Side-chain chemistry of a nanobody interface with the SSC5D SRCR domain

A protein surface built mostly from loops poses an awkward chemical problem. Apolar side chains lie among charged groups and exposed backbone, and a binder must repay the cost of stripping water from every polar atom it covers. The site considered here, on an SRCR domain of the mouse soluble scavenger receptor cysteine-rich domain-containing protein SSC5D, was of this kind. Variants of a 120-residue nanobody were ranked against it, each made from and compared with the best design so far, called the working design. All structures and binding effects described here were computed predictions, not measurements.

Target sequence: LRLVSGPHGCAGRLEVWHGGRWGTVCDDGWDLRDAAVACRELGCGGALAAPGGARFGPGEGPVWMDDVGCGGGEEALRDCPRSPWGRSNCDHTEDAGLVCT

Starting nanobody sequence: QLQLVESGGGLVQPGGSLRLSCAASGFTFSTYYDAWVRQPHGKGLEYIASINSKLNRIYYSDSVKGRFTISRDNAKNTLYLQMNSLKPEDTAMYYCARLVIEDGDATEYKGQGTQVTVSS

Residues were numbered sequentially along each chain, not by an antibody scheme. The starting nanobody could not be placed reliably on the target, so its contacts were unknown.

The first design, G104N, replaced a flexible nanobody glycine with a small amide. The edit was predicted to disfavor complex formation and was set aside. The variant had no dependable binding geometry either, so no contact could explain the decline.

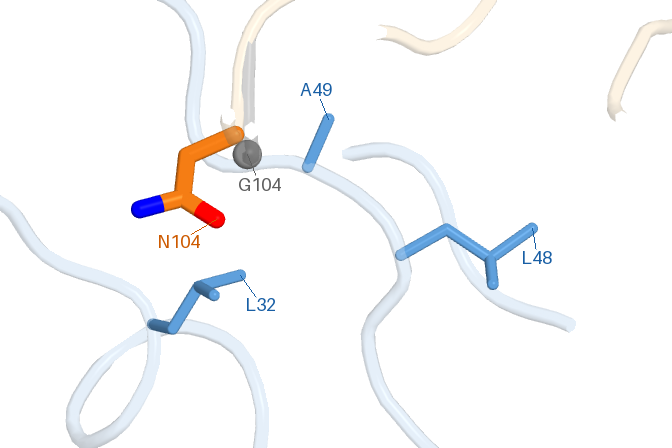
Close-up of G104N with target L32, L48 and A49, showing the old residue in gray, the new one in orange and the target's residues in blue. Each close-up shows one of several predicted models, with close polar atoms joined by dashes; the text follows the consensus of the predictions, so the two can differ.

The next design, Y33F, removed the hydroxyl from a binder tyrosine with no established partners. The computed verdict was that the edit made little difference, and it was not retained. F33 could nevertheless be located, lying against target H8, L48 and V99. An apolar ring seemed compatible with that patch, though it brought no clear advantage in this background.

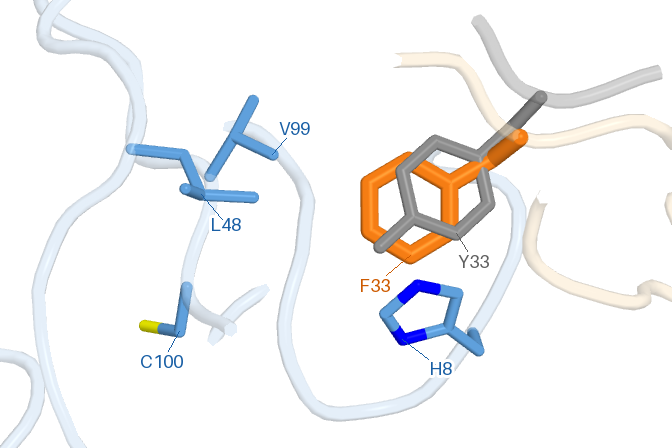
The Y33F edit beside target H8, L48, V99 and C100.

D105H exchanged a binder carboxylate, whose surroundings were undefined, for an imidazole. Predicted binding trailed that of the working design. The complex remained unresolved, leaving either the lost charge or the added bulk as a possible cause.

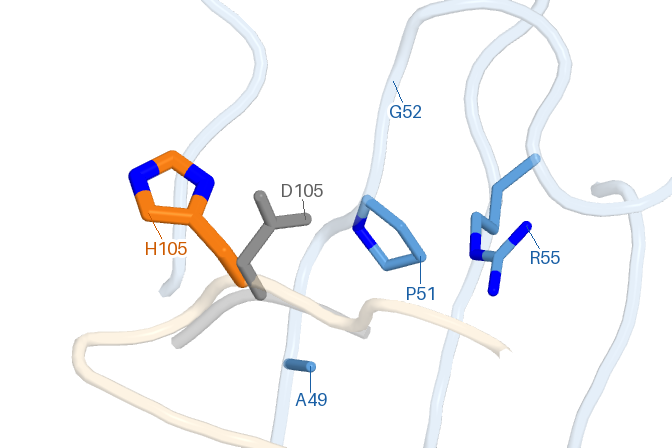
The D105H edit with target A49, P51, G52 and R55.

R57N and D105W together replaced two charged binder residues, neither with known contacts, by an amide and a large indole. Engagement with the target was expected to fade. No trustworthy arrangement of the two proteins emerged, and the effects of the edits could not be separated.

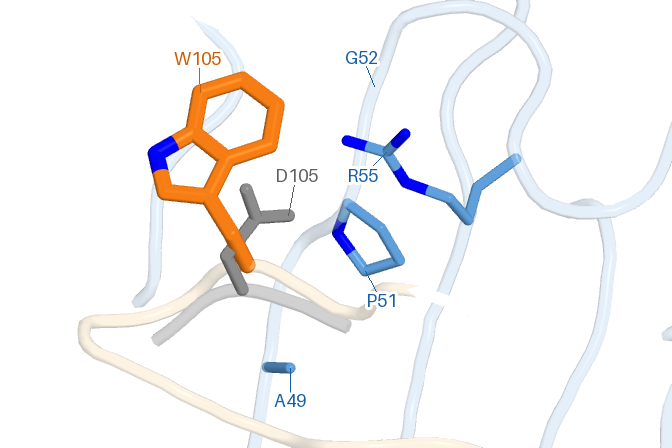
The D105W edit with target A49, P51, G52 and R55.

Another pair, S50K and D105E, put a long cation in place of a small serine and lengthened the acid by one methylene, again at positions without assigned partners. The combination was modelled as unfavorable. Keeping a negative charge at 105 was not enough to protect this design, although its uncertain placement allowed no structural explanation.

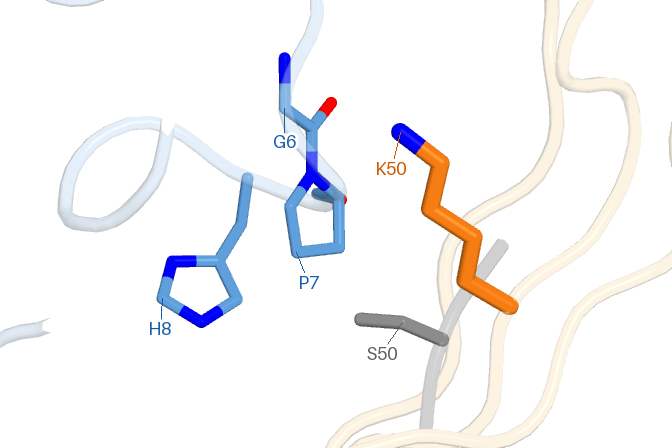
The S50K edit near target G6, P7 and H8.

D105S substituted a small, neutral hydroxyl for the same unplaced aspartate. The change hurt predicted binding, and the starting sequence remained the working design. Contacts again could not be assigned. Since both serine and the larger histidine had fared worse, loss of the carboxylate was a more economical explanation than size.

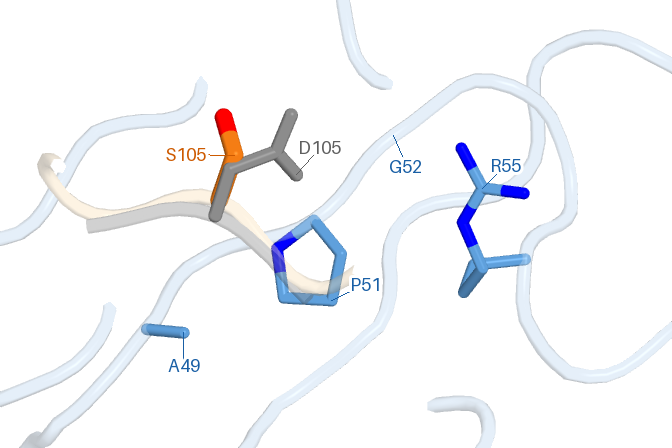
The D105S edit with target A49, P51, G52 and R55.

Y33L replaced the binder's tyrosine, still without defined contacts, by a branched aliphatic side chain. In the prediction this favored complex formation, and the variant became the working design. L33 rested against target P7 and H8. Leucine plausibly offered the proline and histidine rings an apolar surface with no hydroxyl to desolvate, but that could not be the whole reason, because phenylalanine also lacked the hydroxyl and had not helped.

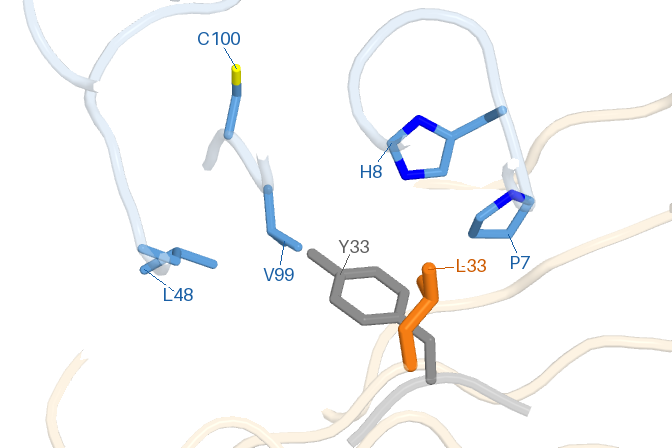
The Y33L edit among target P7, H8, L48, V99 and C100.

On this background, G104N was combined with E108I. Binder G104 had formed a backbone-to-backbone hydrogen bond with target A50, while E108 had no persistent partner. The computed verdict was strongly beneficial, and both edits were carried forward. N104 kept the backbone bond and added contact with target L32, and I108 settled against target R55 and F56. Elsewhere, binder Y32 gained a hydrogen bond to target H8 and packing with H8 and L48, while binder L33 lost its contact with that histidine. Isoleucine probably suited the phenyl ring and the hydrocarbon stem of the arginine better than a well-hydrated glutamate did, although this comparison alone could not divide the credit between the edits.

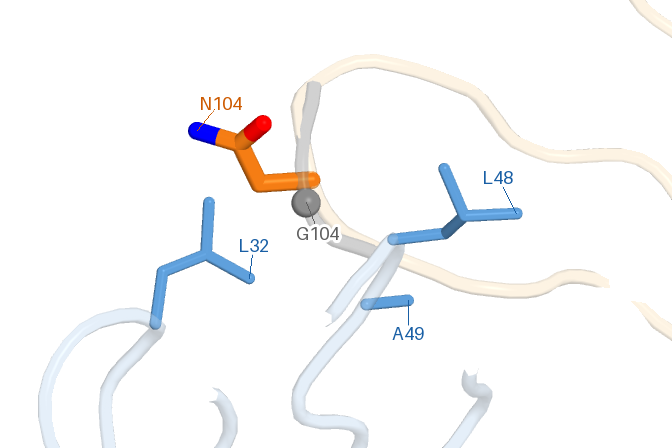
The G104N edit beside target L32, L48 and A49.

L33F restored an aromatic ring where the binder's leucine now touched only target P7. Predicted binding surpassed that of the working design, which this variant replaced. F33 lay against target H8, binder Y32 reached target A11, and binder S50 packed against target P7, while the backbone bond from binder N104 to target A50 disappeared. The ring may have seated its neighbors more closely around the target's proline and histidine. Phenylalanine had offered no gain over tyrosine in the starting sequence, where leucine had, so its value apparently depended on the rest of the interface.

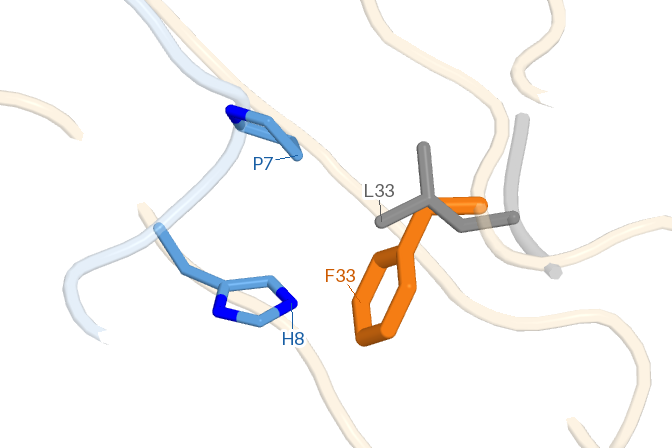
The L33F edit with target P7 and H8.

N104M introduced a flexible thioether in place of the amide that touched target L32. Engagement was predicted to remain steady, and asparagine was kept. Methionine met the same leucine, suggesting that this contact neither required an amide nor profited from a more hydrophobic side chain.

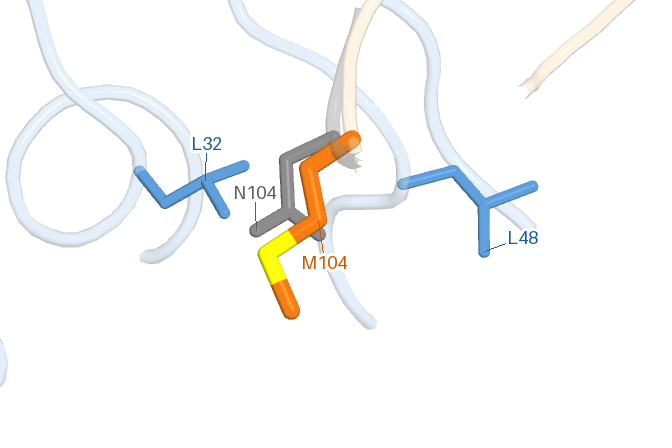
The N104M edit with target L32 and L48.

Y59T shortened a binder aromatic residue that had leaned on target H8. The edit was modelled as highly unfavorable. T59 still touched the histidine, but binder Y32 lost its hydrogen bond and packing with target H8, along with its contact with target A11. New contacts from binder L99 to target V99 and from binder I101 to target L48 did not compensate, nor did the restored backbone bond between binder N104 and target A50. The large ring at 59 probably helped to maintain the arrangement around the histidine on which binder Y32 relied.

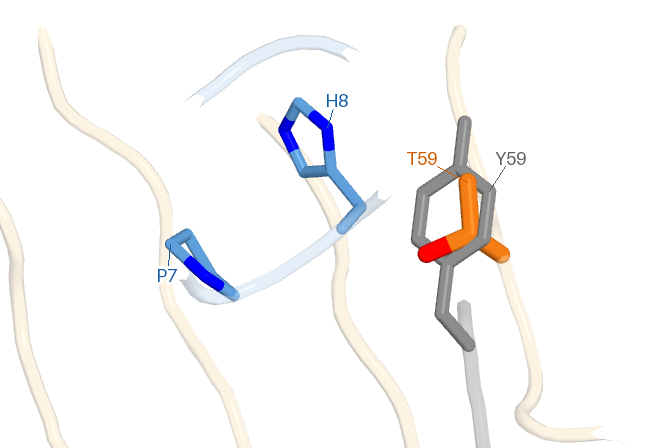
The Y59T edit with target P7 and H8.

L55G removed the side chain of a binder leucine that made no lasting contact with the target. The change was neutral for predicted binding and was not adopted. Glycine likewise found no steady partner, consistent with a position outside the interface.

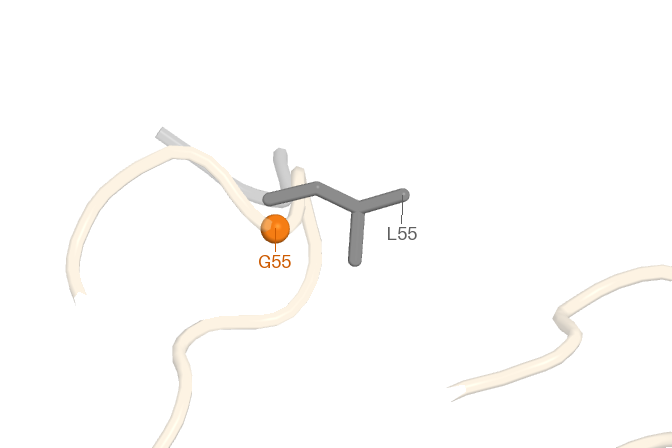
The L55G edit, with no target residue near enough to be drawn.

S50T and L99E altered two binder residues that shared target P7. S50 had packed against the proline and hydrogen-bonded to its backbone, while L99 had touched both it and target F56. The pair was predicted to disfavor complex formation severely, and the nanobody could no longer be placed with confidence. A carboxylate between two apolar rings would be costly to desolvate, and threonine's extra methyl might have crowded the loop, but neither edit was tested alone.

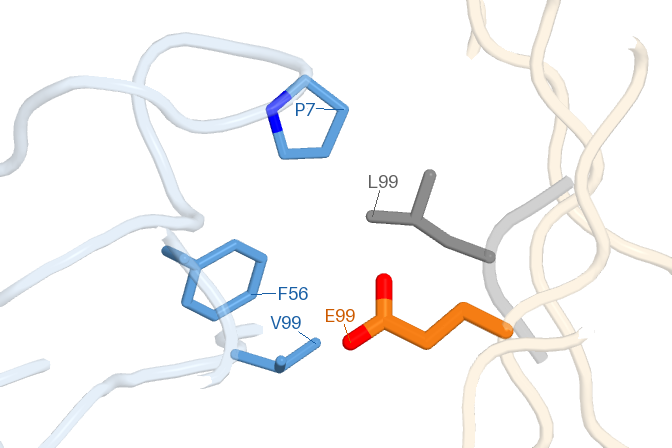
The L99E edit with target P7, F56 and V99.

A106D added a carboxylate to a binder alanine whose backbone had formed a hydrogen bond with target R55. The computed verdict was strongly detrimental, and no reliable complex remained. Although an acid near an arginine might appear complementary, the existing interaction used the main chain. A larger, charged side chain may have disturbed that geometry without being able to reach the cation itself.

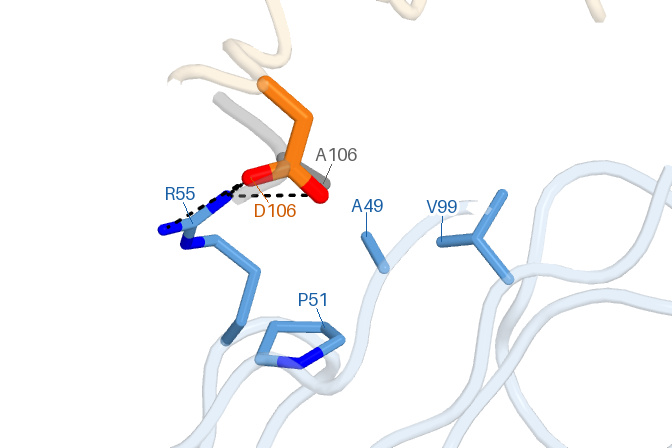
The A106D edit with target A49, P51, R55 and V99.

F33A and N104V changed the binder residues that touched target H8 and L32, respectively. Predicted binding fell far behind that of the working design. A33 only grazed target P7, whereas V104 kept the contact with target L32 and made the backbone bond to target A50. Binder R57 also lost its hydrogen bond to the backbone of target T101. Removal of the ring seemed the likelier cause, given the tolerance for methionine at 104, but a penalty from valine could not be excluded.

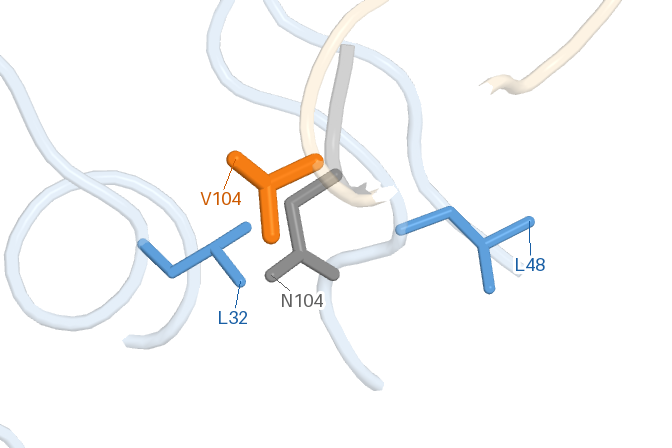
The N104V edit with target L32 and L48.

S50D placed an acid where the binder's serine had touched target P7 and bonded to its backbone. Engagement was expected to fade sharply, and the model gave no dependable binding geometry. Within a chain, proline offers only its carbonyl for hydrogen bonding, so the serine had presumably acted as a donor. An ionized aspartate could not fill that role and would bring negative charge toward the carbonyl oxygen.

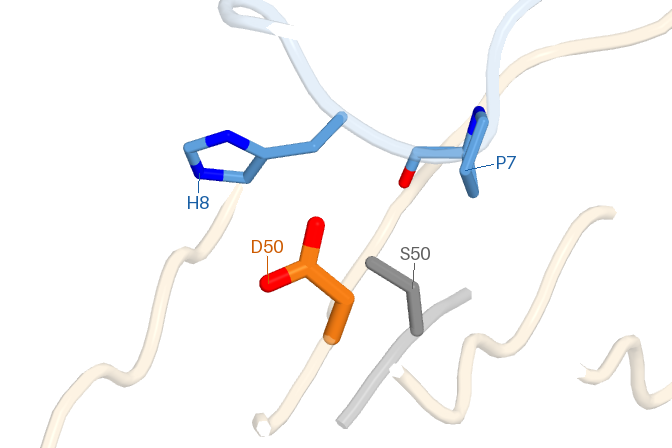
The S50D edit with target P7 and H8.

S50K put the opposite charge at the same serine beside target P7. This edit was computed to be highly unfavorable, again leaving the complex undefined. Lysine can donate hydrogen bonds, but it was probably too long and too costly to bury. With both charges faring poorly, the position appeared to call for a small, neutral donor, a reading also compatible with the earlier paired designs containing lysine or the bulkier threonine.

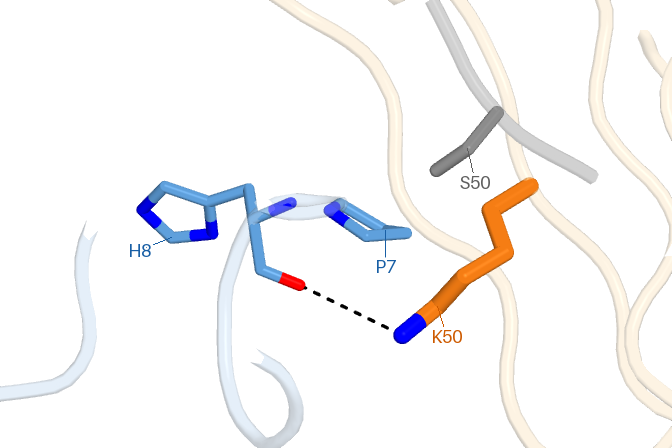
The S50K edit with target P7 and H8.

I108E returned glutamate to the binder position that had packed against target R55 and F56. The change greatly hurt predicted binding. E108 held no stable contact despite the nearby arginine, and recovery of the backbone bond between binder N104 and target A50 did not make up the loss. This single reversal isolated the value of isoleucine, supporting the inference that its apolar packing had supplied much of the gain when it arrived with G104N.

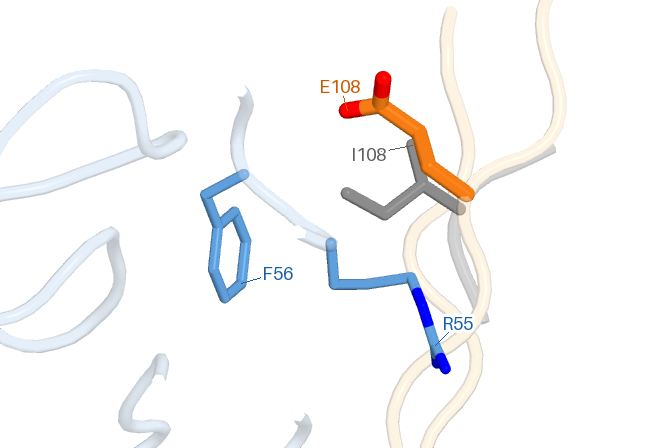
The I108E edit with target R55 and F56.

D105Y and A106W installed two large aromatic residues where the binder had held target R55 through a salt bridge from D105 and a backbone hydrogen bond from A106. The pair was predicted to disfavor complex formation strongly, and no credible placement survived. Tyrosine could not preserve the salt bridge, and tryptophan may have crowded the loop, although their shares of the loss remained unknown.

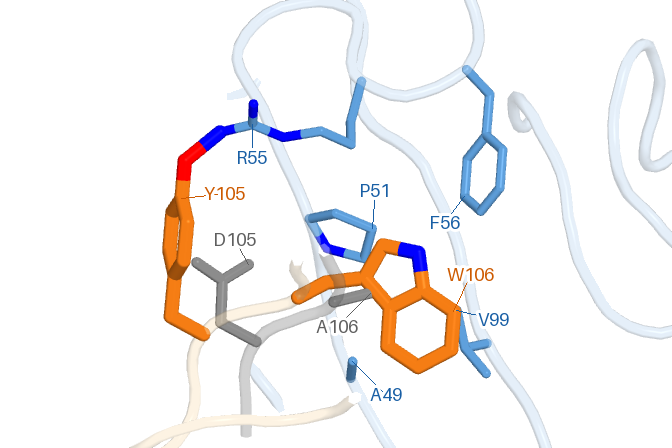
The D105Y and A106W edits with target A49, P51, R55, F56 and V99.

The best design overall was therefore the one produced by L33F, which differed from the start by Y33F, G104N and E108I. It ranked far above the starting nanobody in predicted binding, and its interface was modelled with confidence.

Final nanobody sequence: QLQLVESGGGLVQPGGSLRLSCAASGFTFSTYFDAWVRQPHGKGLEYIASINSKLNRIYYSDSVKGRFTISRDNAKNTLYLQMNSLKPEDTAMYYCARLVIEDNDATIYKGQGTQVTVSS

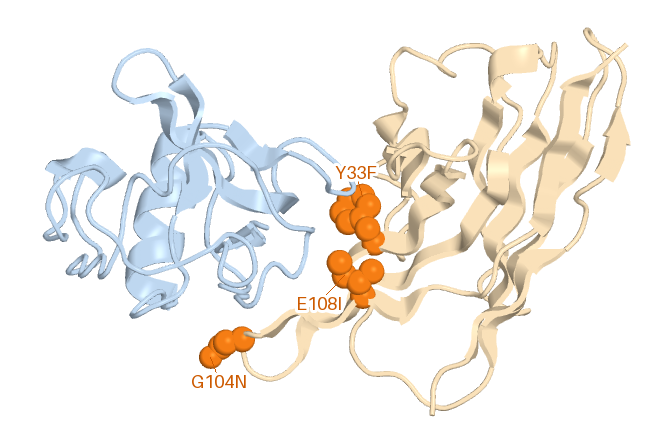
The whole final complex, with the target in pale blue, the binder in pale orange and the side chains that differ from the start as orange spheres.

Taken together, the predictions favored a binder that surrounded the target's P7 and H8 with aromatic side chains and one small hydrogen-bond donor. Binder F33 and Y59 lay against the histidine, and S50 bonded to the proline's backbone. Binder Y32 hydrogen-bonded to target H8 and the backbone of C100 while also covering target A11, L48 and V99. Further support came from binder Y47 on target S5, G6 and P7, binder I101 on target V99, and binder R57 at the backbone of target T101, although neither these residues nor Y32 were varied individually.

Around target R55 and F56, the predictions favored aliphatic packing from binder I108 and probably L99, an aspartate at 105 for the salt bridge, and a small residue at 106 whose backbone could meet the arginine. Binder position 104 accepted asparagine or methionine against target L32, and position 55 tolerated the loss of its side chain. The backbone bond to target A50 was a poor guide, since it reappeared in several much lower-ranked designs. The changes to avoid, on these predictions, were charge at binder position 50, acids at 106 and 108, replacement of D105 and loss of the ring at 59, with less certain warnings from paired edits against an acid at 99, bulk at 106 and truncation at 33.